The target is ribosome-binding factor A from Fulvivirgaceae.

Target sequence: MNESKRQQKFSKLIQKDLSEIFHKDKHGIFGSALVTIAAVKMTPDLSVARVYLSMFLDDKEKMLDKITDHKSEIRRDLGNKIAKQVRIVPDLEFYIDEIEERAARIDKIISELNIPPAEEDED

Starting nanobody, numbered sequentially along the chain: QVQLQESGGGLVQAGGSLRLSCAVSGITFSIAILYWYRQAPGKQRELVAIIYSYGKTAYADSAKGRFTISRDNTKNTVYLQMDNLKPEDTAVYYCNARELVDFYWGQGTQVTVSS

Predicted starting complex, target first:
Amino acid sequence: MNESKRQQKFSKLIQKDLSEIFHKDKHGIFGSALVTIAAVKMTPDLSVARVYLSMFLDDKEKMLDKITDHKSEIRRDLGNKIAKQVRIVPDLEFYIDEIEERAARIDKIISELNIPPAEEDED
Amino acid sequence: QVQLQESGGGLVQAGGSLRLSCAVSGITFSIAILYWYRQAPGKQRELVAIIYSYGKTAYADSAKGRFTISRDNTKNTVYLQMDNLKPEDTAVYYCNARELVDFYWGQGTQVTVSS
Repeated sequence: MNESKRQQKFSKLIQKDLSEIFHKDKHGIFGSALVTIAAVKMTPDLSVARVYLSMFLDDKEKMLDKITDHKSEIRRDLGNKIAKQVRIVPDLEFYIDEIEERAARIDKIISELNIPPAEEDED
Repeated sequence: QVQLQESGGGLVQAGGSLRLSCAVSGITFSIAILYWYRQAPGKQRELVAIIYSYGKTAYADSAKGRFTISRDNTKNTVYLQMDNLKPEDTAVYYCNARELVDFYWGQGTQVTVSS
């Protein structure tokens, strides 16, 4: 991870506020689908928030397109939450989080990886 | 320093219950995603349950209906309530936390279910 402390602090702010926005779903984007914010990664200049989504539904790409189509509304809601804390509200880019899907399958390869508590010691 | 400390493991008879706890420090718990994994002897580590920051959950098929993940953001603690335990649930259970793109692991707690 190449994020500075400033990027990490801003990423946490954005993730917290976007998670609340997605939880409330005041625009009715998700219906009954389970869509959550898995992670946020800021660009170095803090102009773009890359938002990684966890989805439990059949057609994740269709839902991603729908969320992206509502980007302006979501960004406006985010701006209302953070306007006093930032000069410029970042643009939003939405992605499907592949890390969580890989974590669900990680049990196949754990024996080939150093498990952090037992095998990650460094000299 | 990020620390995850599991507790609540032990020996229990089949059909019994245990509640695992994991106290987490050194991260922003309120945005964290919390996981329970388990690893039985000679087997690969497998995901058991997930809880997201606003309380949405997901379960492995082996855990559905018997296990319940929960979190207490005031105590920075995630729990796994395990009911109707079976010998095949015997494993080391690991707490795992995700903050942004980073993952942190606990040391694990042994659960042994005797017949």

All structures and effects described here come from computation, and none has been measured in an experiment.

## Round 1: L100F

What happens when the binder's L100, in CDR3, becomes phenylalanine?

Result: L100F is predicted to weaken binding greatly, so the starting design remains the parent, the best design so far. Leucine rests against S11, K12 and Q15 on a target helix. With phenylalanine, the complex cannot be modelled reliably. The rigid ring may be too bulky for this spot, but the uncertain structure leaves that a guess.

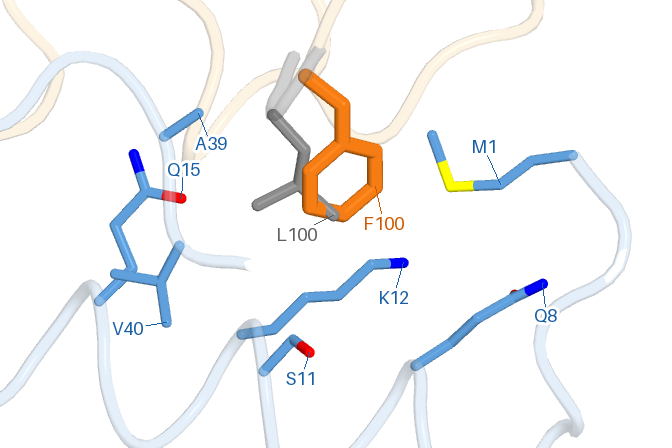
L100F near target S11, K12 and Q15, with the old side chain gray, the new one orange and target residues blue. Throughout, dashed lines are the polar contacts of just the one model drawn; the description keeps to bonds found in a majority of the models.

## Round 2: V101L

How does the design respond to V101L, one position further along CDR3?

Result: Predicted affinity rises, and this design becomes the parent. Valine only grazes target A39, whereas leucine settles against both A39 and K41 on a target strand. Its extra carbon probably supplies the reach needed to meet these nonpolar atoms. The gain comes even though binder A58 loses its packing against target F56.

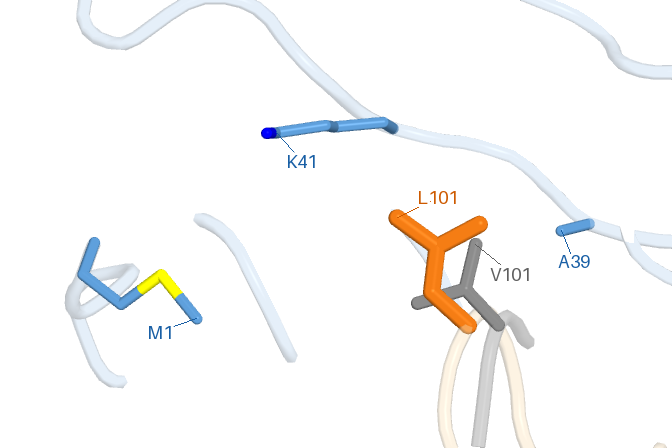
V101L beside target A39 and K41.

## Round 3: Y54F

What does Y54F, which removes a hydroxyl group from CDR2, do?

Result: Predicted binding is essentially unchanged, and the parent stays. In the parent, the tyrosine lies against target H23. With phenylalanine the binder shifts, the ring meets target S19, E20 and H23, and binder A58 regains target F56. These added contacts bring no clear benefit, but the hydroxyl appears dispensable in this parent.

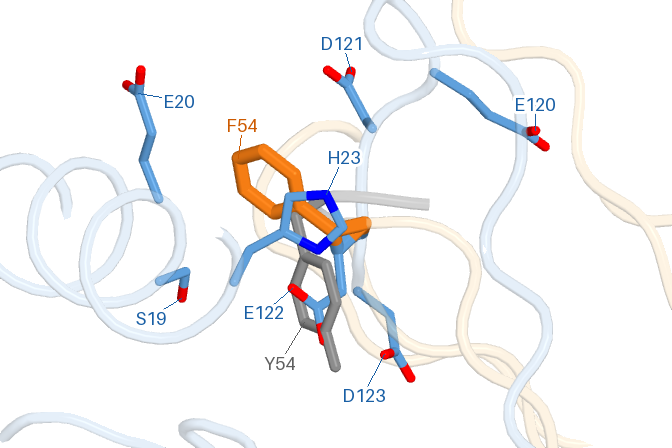
Y54F with target S19, E20 and H23.

## Round 4: S53L

What follows from S53L, which trades a small polar CDR2 side chain for a larger nonpolar one?

Result: The swap is predicted to strengthen binding and is carried forward. Serine hardly reaches target S19, while leucine presses against it. The binder also repositions: its Y54 and K56 gain hydrogen bonds to the backbone of target K16 and V35, respectively, and its L47 leaves target I109. Leucine plausibly fills spare room beside the helix, though the new seating may matter as much.

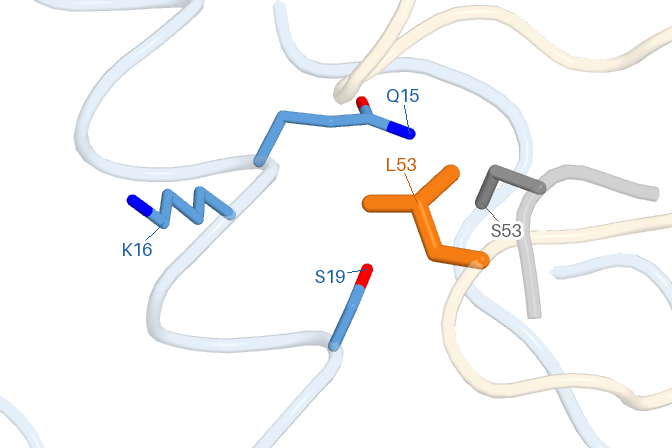
S53L next to target Q15, K16 and S19.

## Round 5: G55D and F103M

How do G55D in CDR2 and F103M in CDR3 fare together?

Result: Predicted affinity goes up, and both swaps enter the parent. Binder position 55 has no lasting contact with the target as either glycine or aspartate. At 103, phenylalanine touches target I99, and methionine touches both I99 and A103. Binder R98 and L101 also close in on I99, and binder W105 on A103. Binder Y52 stops packing against target E100, and binder K56 loses its backbone hydrogen bond.

Flexible methionine may let this nonpolar patch fit together more snugly. Neither swap is tested alone, however, so the credit cannot be assigned.

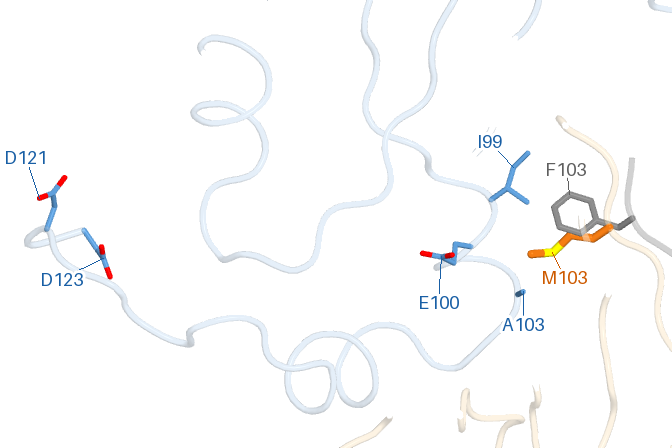
F103M with target I99, E100 and A103.

## Round 6: R98K

What is the effect of R98K, which exchanges one positive CDR3 residue for another?

Result: Predicted affinity falls sharply, and the parent is kept. Arginine forms a salt bridge with target D97 and lies against target A38 and I99. Lysine retains the bridge but loses the packing. The binder moves, separating its L101 from I99 and its W105 from target A103, and its Y54 loses the hydrogen bond to target K16. Charge alone seems insufficient here, and arginine's longer reach and flat tip probably help hold the interface together.

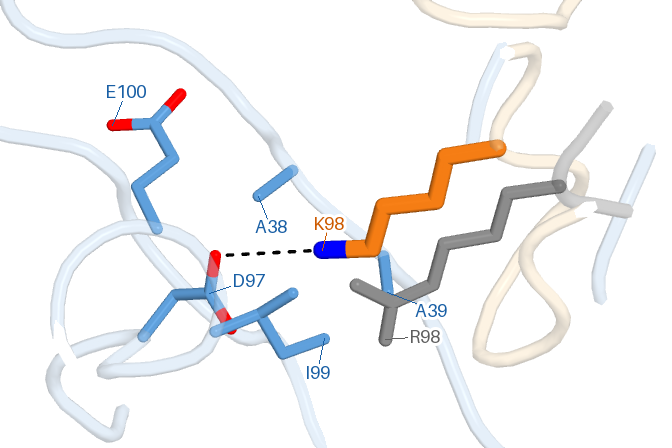
R98K near target A38, D97 and I99.

## Round 7: Y59K and R98N

What comes of pairing Y59K in CDR2 with R98N in CDR3?

Result: The pair is predicted to weaken binding severely and is dropped. Binder Y59 only brushes target E112, and lysine finds no stable partner. Asparagine at 98 gives up the salt bridge to target D97 and the packing on A38 and I99, just skimming target R102.

As the binder shifts, its Y35 and Y52 lose their hydrogen bonds to target E100. Binder Y35 bonds to R102 instead, and binder I31 gains target Q15 and K16. Given round 6, losing arginine is the likelier cause, although Y59K is not tested separately.

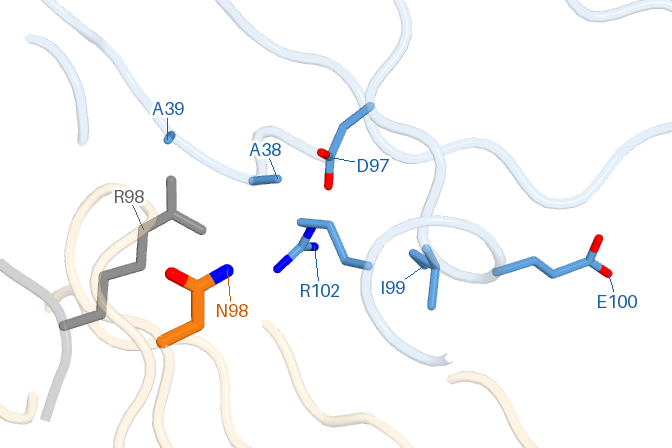
R98N with target A38, D97, I99 and R102.

## Round 8: Y54I and A58G

Where do two CDR2 swaps, Y54I and A58G, leave the design?

Result: Predicted binding is weaker, so neither is kept. Isoleucine preserves tyrosine's contacts with target S19 and H23, but loses E20 and the hydrogen bond to the K16 backbone. At binder position 58, faint contacts with target L34 and F56 give way to equally faint ones with I109, I110 and S111.

Binder L53 gains target K16, while binder Y52 loses its hydrogen bond to target E100 and binder L101 leaves target I99. Poorer coverage of the helix, a loop loosened by glycine, or both could be responsible.

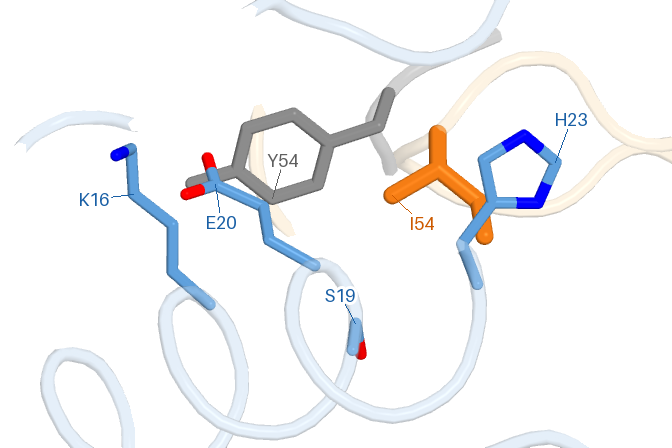
Y54I beside target K16, S19, E20 and H23.

## Round 9: Y35F

What happens when Y35F removes a hydroxyl group from CDR1?

Result: There is a large fall in predicted affinity, and the parent stands. Tyrosine rests against target E100 and hydrogen bonds to it, whereas phenylalanine keeps no regular contact with the target. The binder shifts, its I50 leaves target F56, and its Y52 and Y54 lose their hydrogen bonds to target E100 and K16. Unlike the hydroxyl removed in round 3, this one appears to anchor the binder, probably by donating a hydrogen bond to the glutamate.

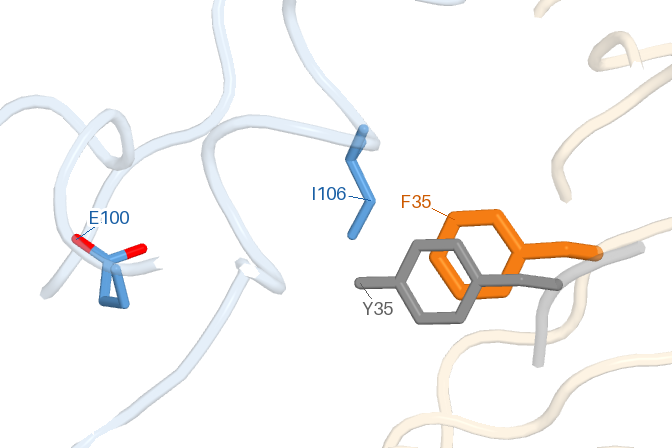
Y35F with target E100 and I106.

## Round 10: A58F

How does A58F, which adds an aromatic ring to CDR2, compare with the parent?

Result: Predicted affinity holds about level, and the swap is not adopted. Alanine is barely within reach of target L34 and F56, and phenylalanine packs against both. A ring would seem well suited to these nonpolar loop residues, so the contacts do not explain the lack of a gain.

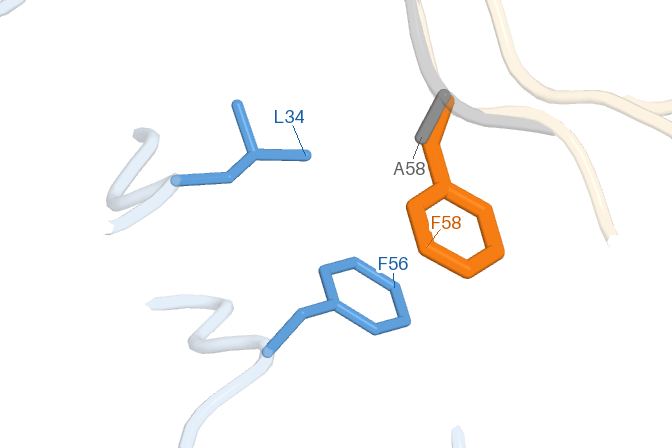
A58F near target L34 and F56, with the old binder superimposed on the new binding position.

## Round 11: Y52I

What does the binder's CDR2 swap Y52I do?

Result: It is predicted to weaken binding substantially, so tyrosine stays. The tyrosine lies across target T36, S54 and F56 and hydrogen bonds to target S54 and E100. Isoleucine keeps only T36. Elsewhere, binder Y54 loses its hydrogen bond to target K16, and binder L100 and L101 lose target Q15 and I99, respectively. The site seems to need both a broad ring and a polar tip, and isoleucine offers neither.

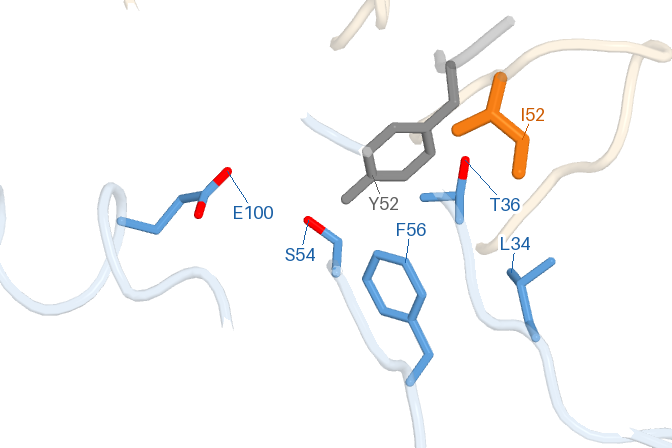
Y52I with target T36, S54, F56 and E100.

## Round 12: Y54A and M103V

What results from shrinking two side chains at once, with Y54A in CDR2 and M103V in CDR3?

Result: Predicted affinity drops steeply, and the parent is unchanged. Alanine still touches target H23 but loses S19, E20 and the hydrogen bond to K16. Valine does not hold methionine's contacts with target I99 and A103.

The binder shifts, its E99 stops packing against target K12 and its W105 leaves A103, although its K56 regains the bond to the target V35 backbone. Both replacements are probably too short, but their shares of the loss cannot be separated.

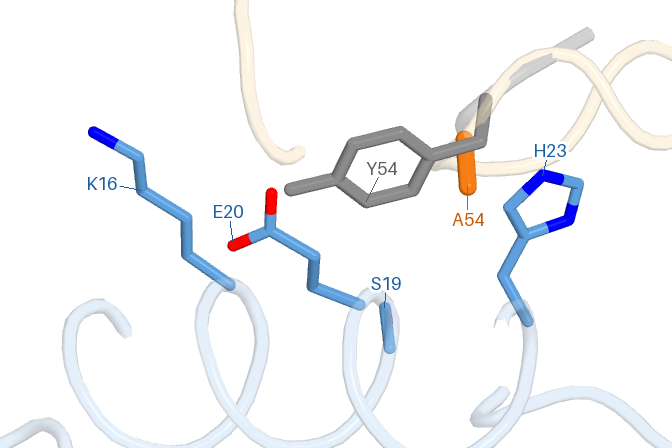
Y54A near target K16, S19, E20 and H23.

## Round 13: I31L

What is the effect of moving a side-chain branch in CDR1 with I31L?

Result: Predicted binding is much the same, and the parent keeps isoleucine. Both residues lean on target K12, and leucine also reaches target K16. Meanwhile, binder Y54 loses its hydrogen bond to K16, and binder L100 loses target Q15. The gain and losses may cancel, with either nonpolar shape able to lie along the carbon chain of a lysine.

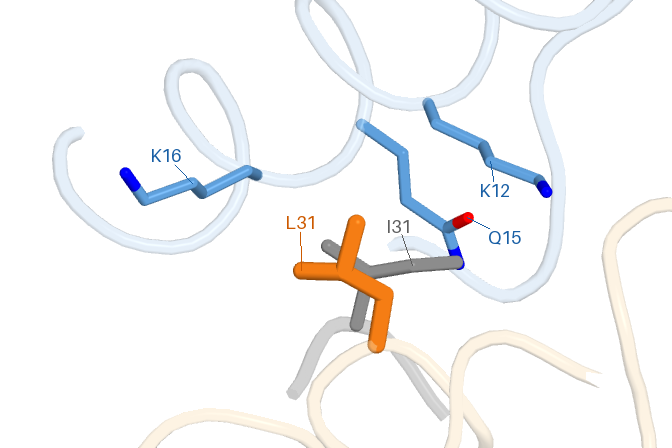
I31L beside target K12, Q15 and K16.

## Round 14: Y54N and R98K

How does Y54N in CDR2 fare in combination with R98K in CDR3?

Result: Together they are predicted to weaken binding markedly, and both are discarded. Asparagine hydrogen bonds to the backbone of target S19 instead of K16, and packs only against H23. Lysine again keeps the salt bridge to target D97 while losing A38 and I99.

The binder moves, its L101 and M103 leave I99, and its I50 leaves target F56, though its K56 bonds to the target V35 backbone. R98K alone already causes a large predicted loss, so this round shows only that Y54N does not rescue it.

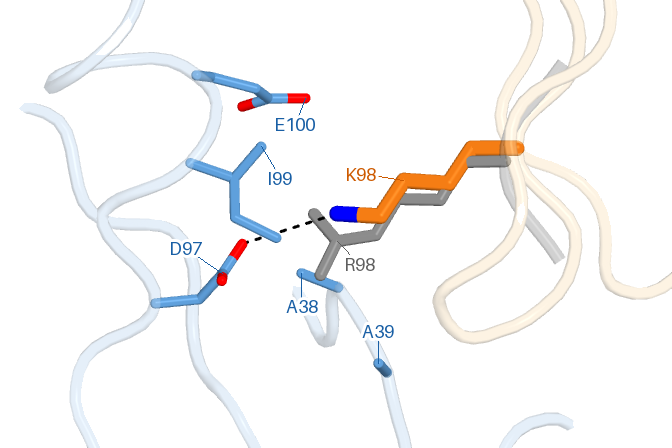
R98K with target A38, D97 and I99.

## Round 15: T28Y

What follows when T28Y places a larger hydroxyl-bearing residue in CDR1?

Result: Predicted affinity falls, so threonine is retained. Threonine both touches target K12 and hydrogen bonds to it, while tyrosine keeps only the packing. Tyrosine's hydroxyl sits much farther from the backbone and probably overshoots the lysine's amino group.

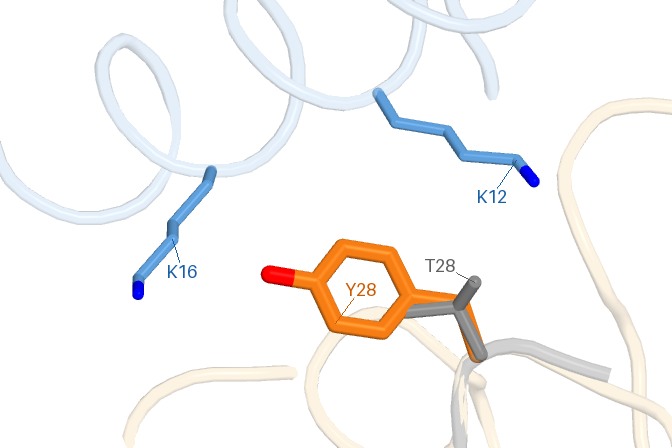
T28Y near target K12 and K16.

## Round 16: E99R

What does reversing a CDR3 charge with E99R do?

Result: Predicted binding becomes far weaker, and the swap is set aside. Glutamate lies against target K12 and forms a salt bridge with it. Arginine makes only glancing contact with target Q8 and K12, probably because the like charges repel. Binder L100 also loses target S11 and K12, and binder Y52 loses its hydrogen bond to target E100. New hydrogen bonds from binder Y54 to target E20 and from binder K56 to the target V35 backbone do not compensate.

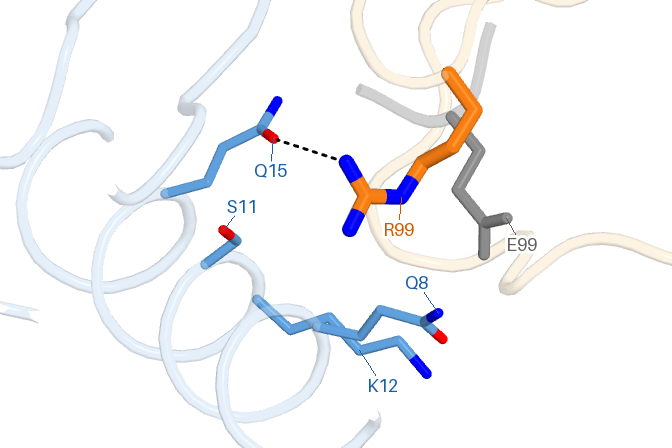
E99R with target Q8, S11, K12 and Q15.

## What this target wants

The best design carries V101L, S53L, G55D and F103M. It is predicted to bind far more strongly than the starting nanobody, and its interface is modelled with confidence.

Final sequence: QVQLQESGGGLVQAGGSLRLSCAVSGITFSIAILYWYRQAPGKQRELVAIIYLYDKTAYADSAKGRFTISRDNTKNTVYLQMDNLKPEDTAVYYCNARELLDMYWGQGTQVTVSS

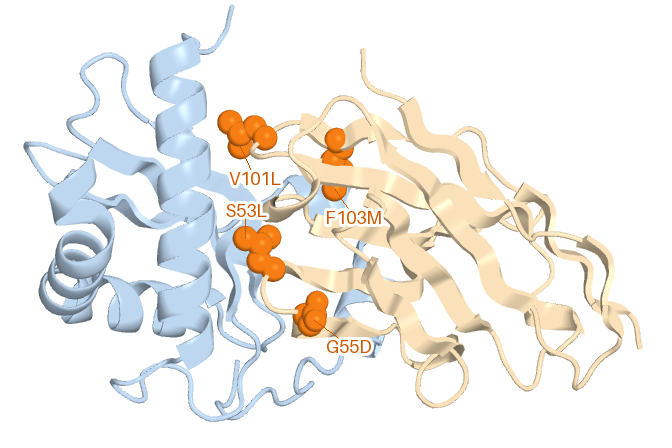
The whole final complex, with the target pale blue, the binder pale orange and the side chains that differ from the start as orange spheres.

The predictions favor specific polar partners for the target's charged residues. Target D97 is best served by arginine at binder position 98, which also packs against target A38 and I99. Target E100 takes hydrogen bonds from binder tyrosines 35 and 52. Target K12 favors glutamate at binder position 99 and threonine at 28.

Around these anchors, the predictions favor nonpolar side chains of moderate size: leucine at 53 and 100 against the target helix, and leucine at 101 against target A39 and K41. Methionine at 103 suits target I99 and A103, though its benefit is seen only alongside G55D. An aromatic ring at 54 appears useful, while leucine at 31 and phenylalanine at 58 are tolerated without gain.

The predictions argue against replacing binder R98 even with lysine, removing the hydroxyl of Y35, trading Y52 for isoleucine, placing a positive charge at 99, or putting a ring at 28 or 100.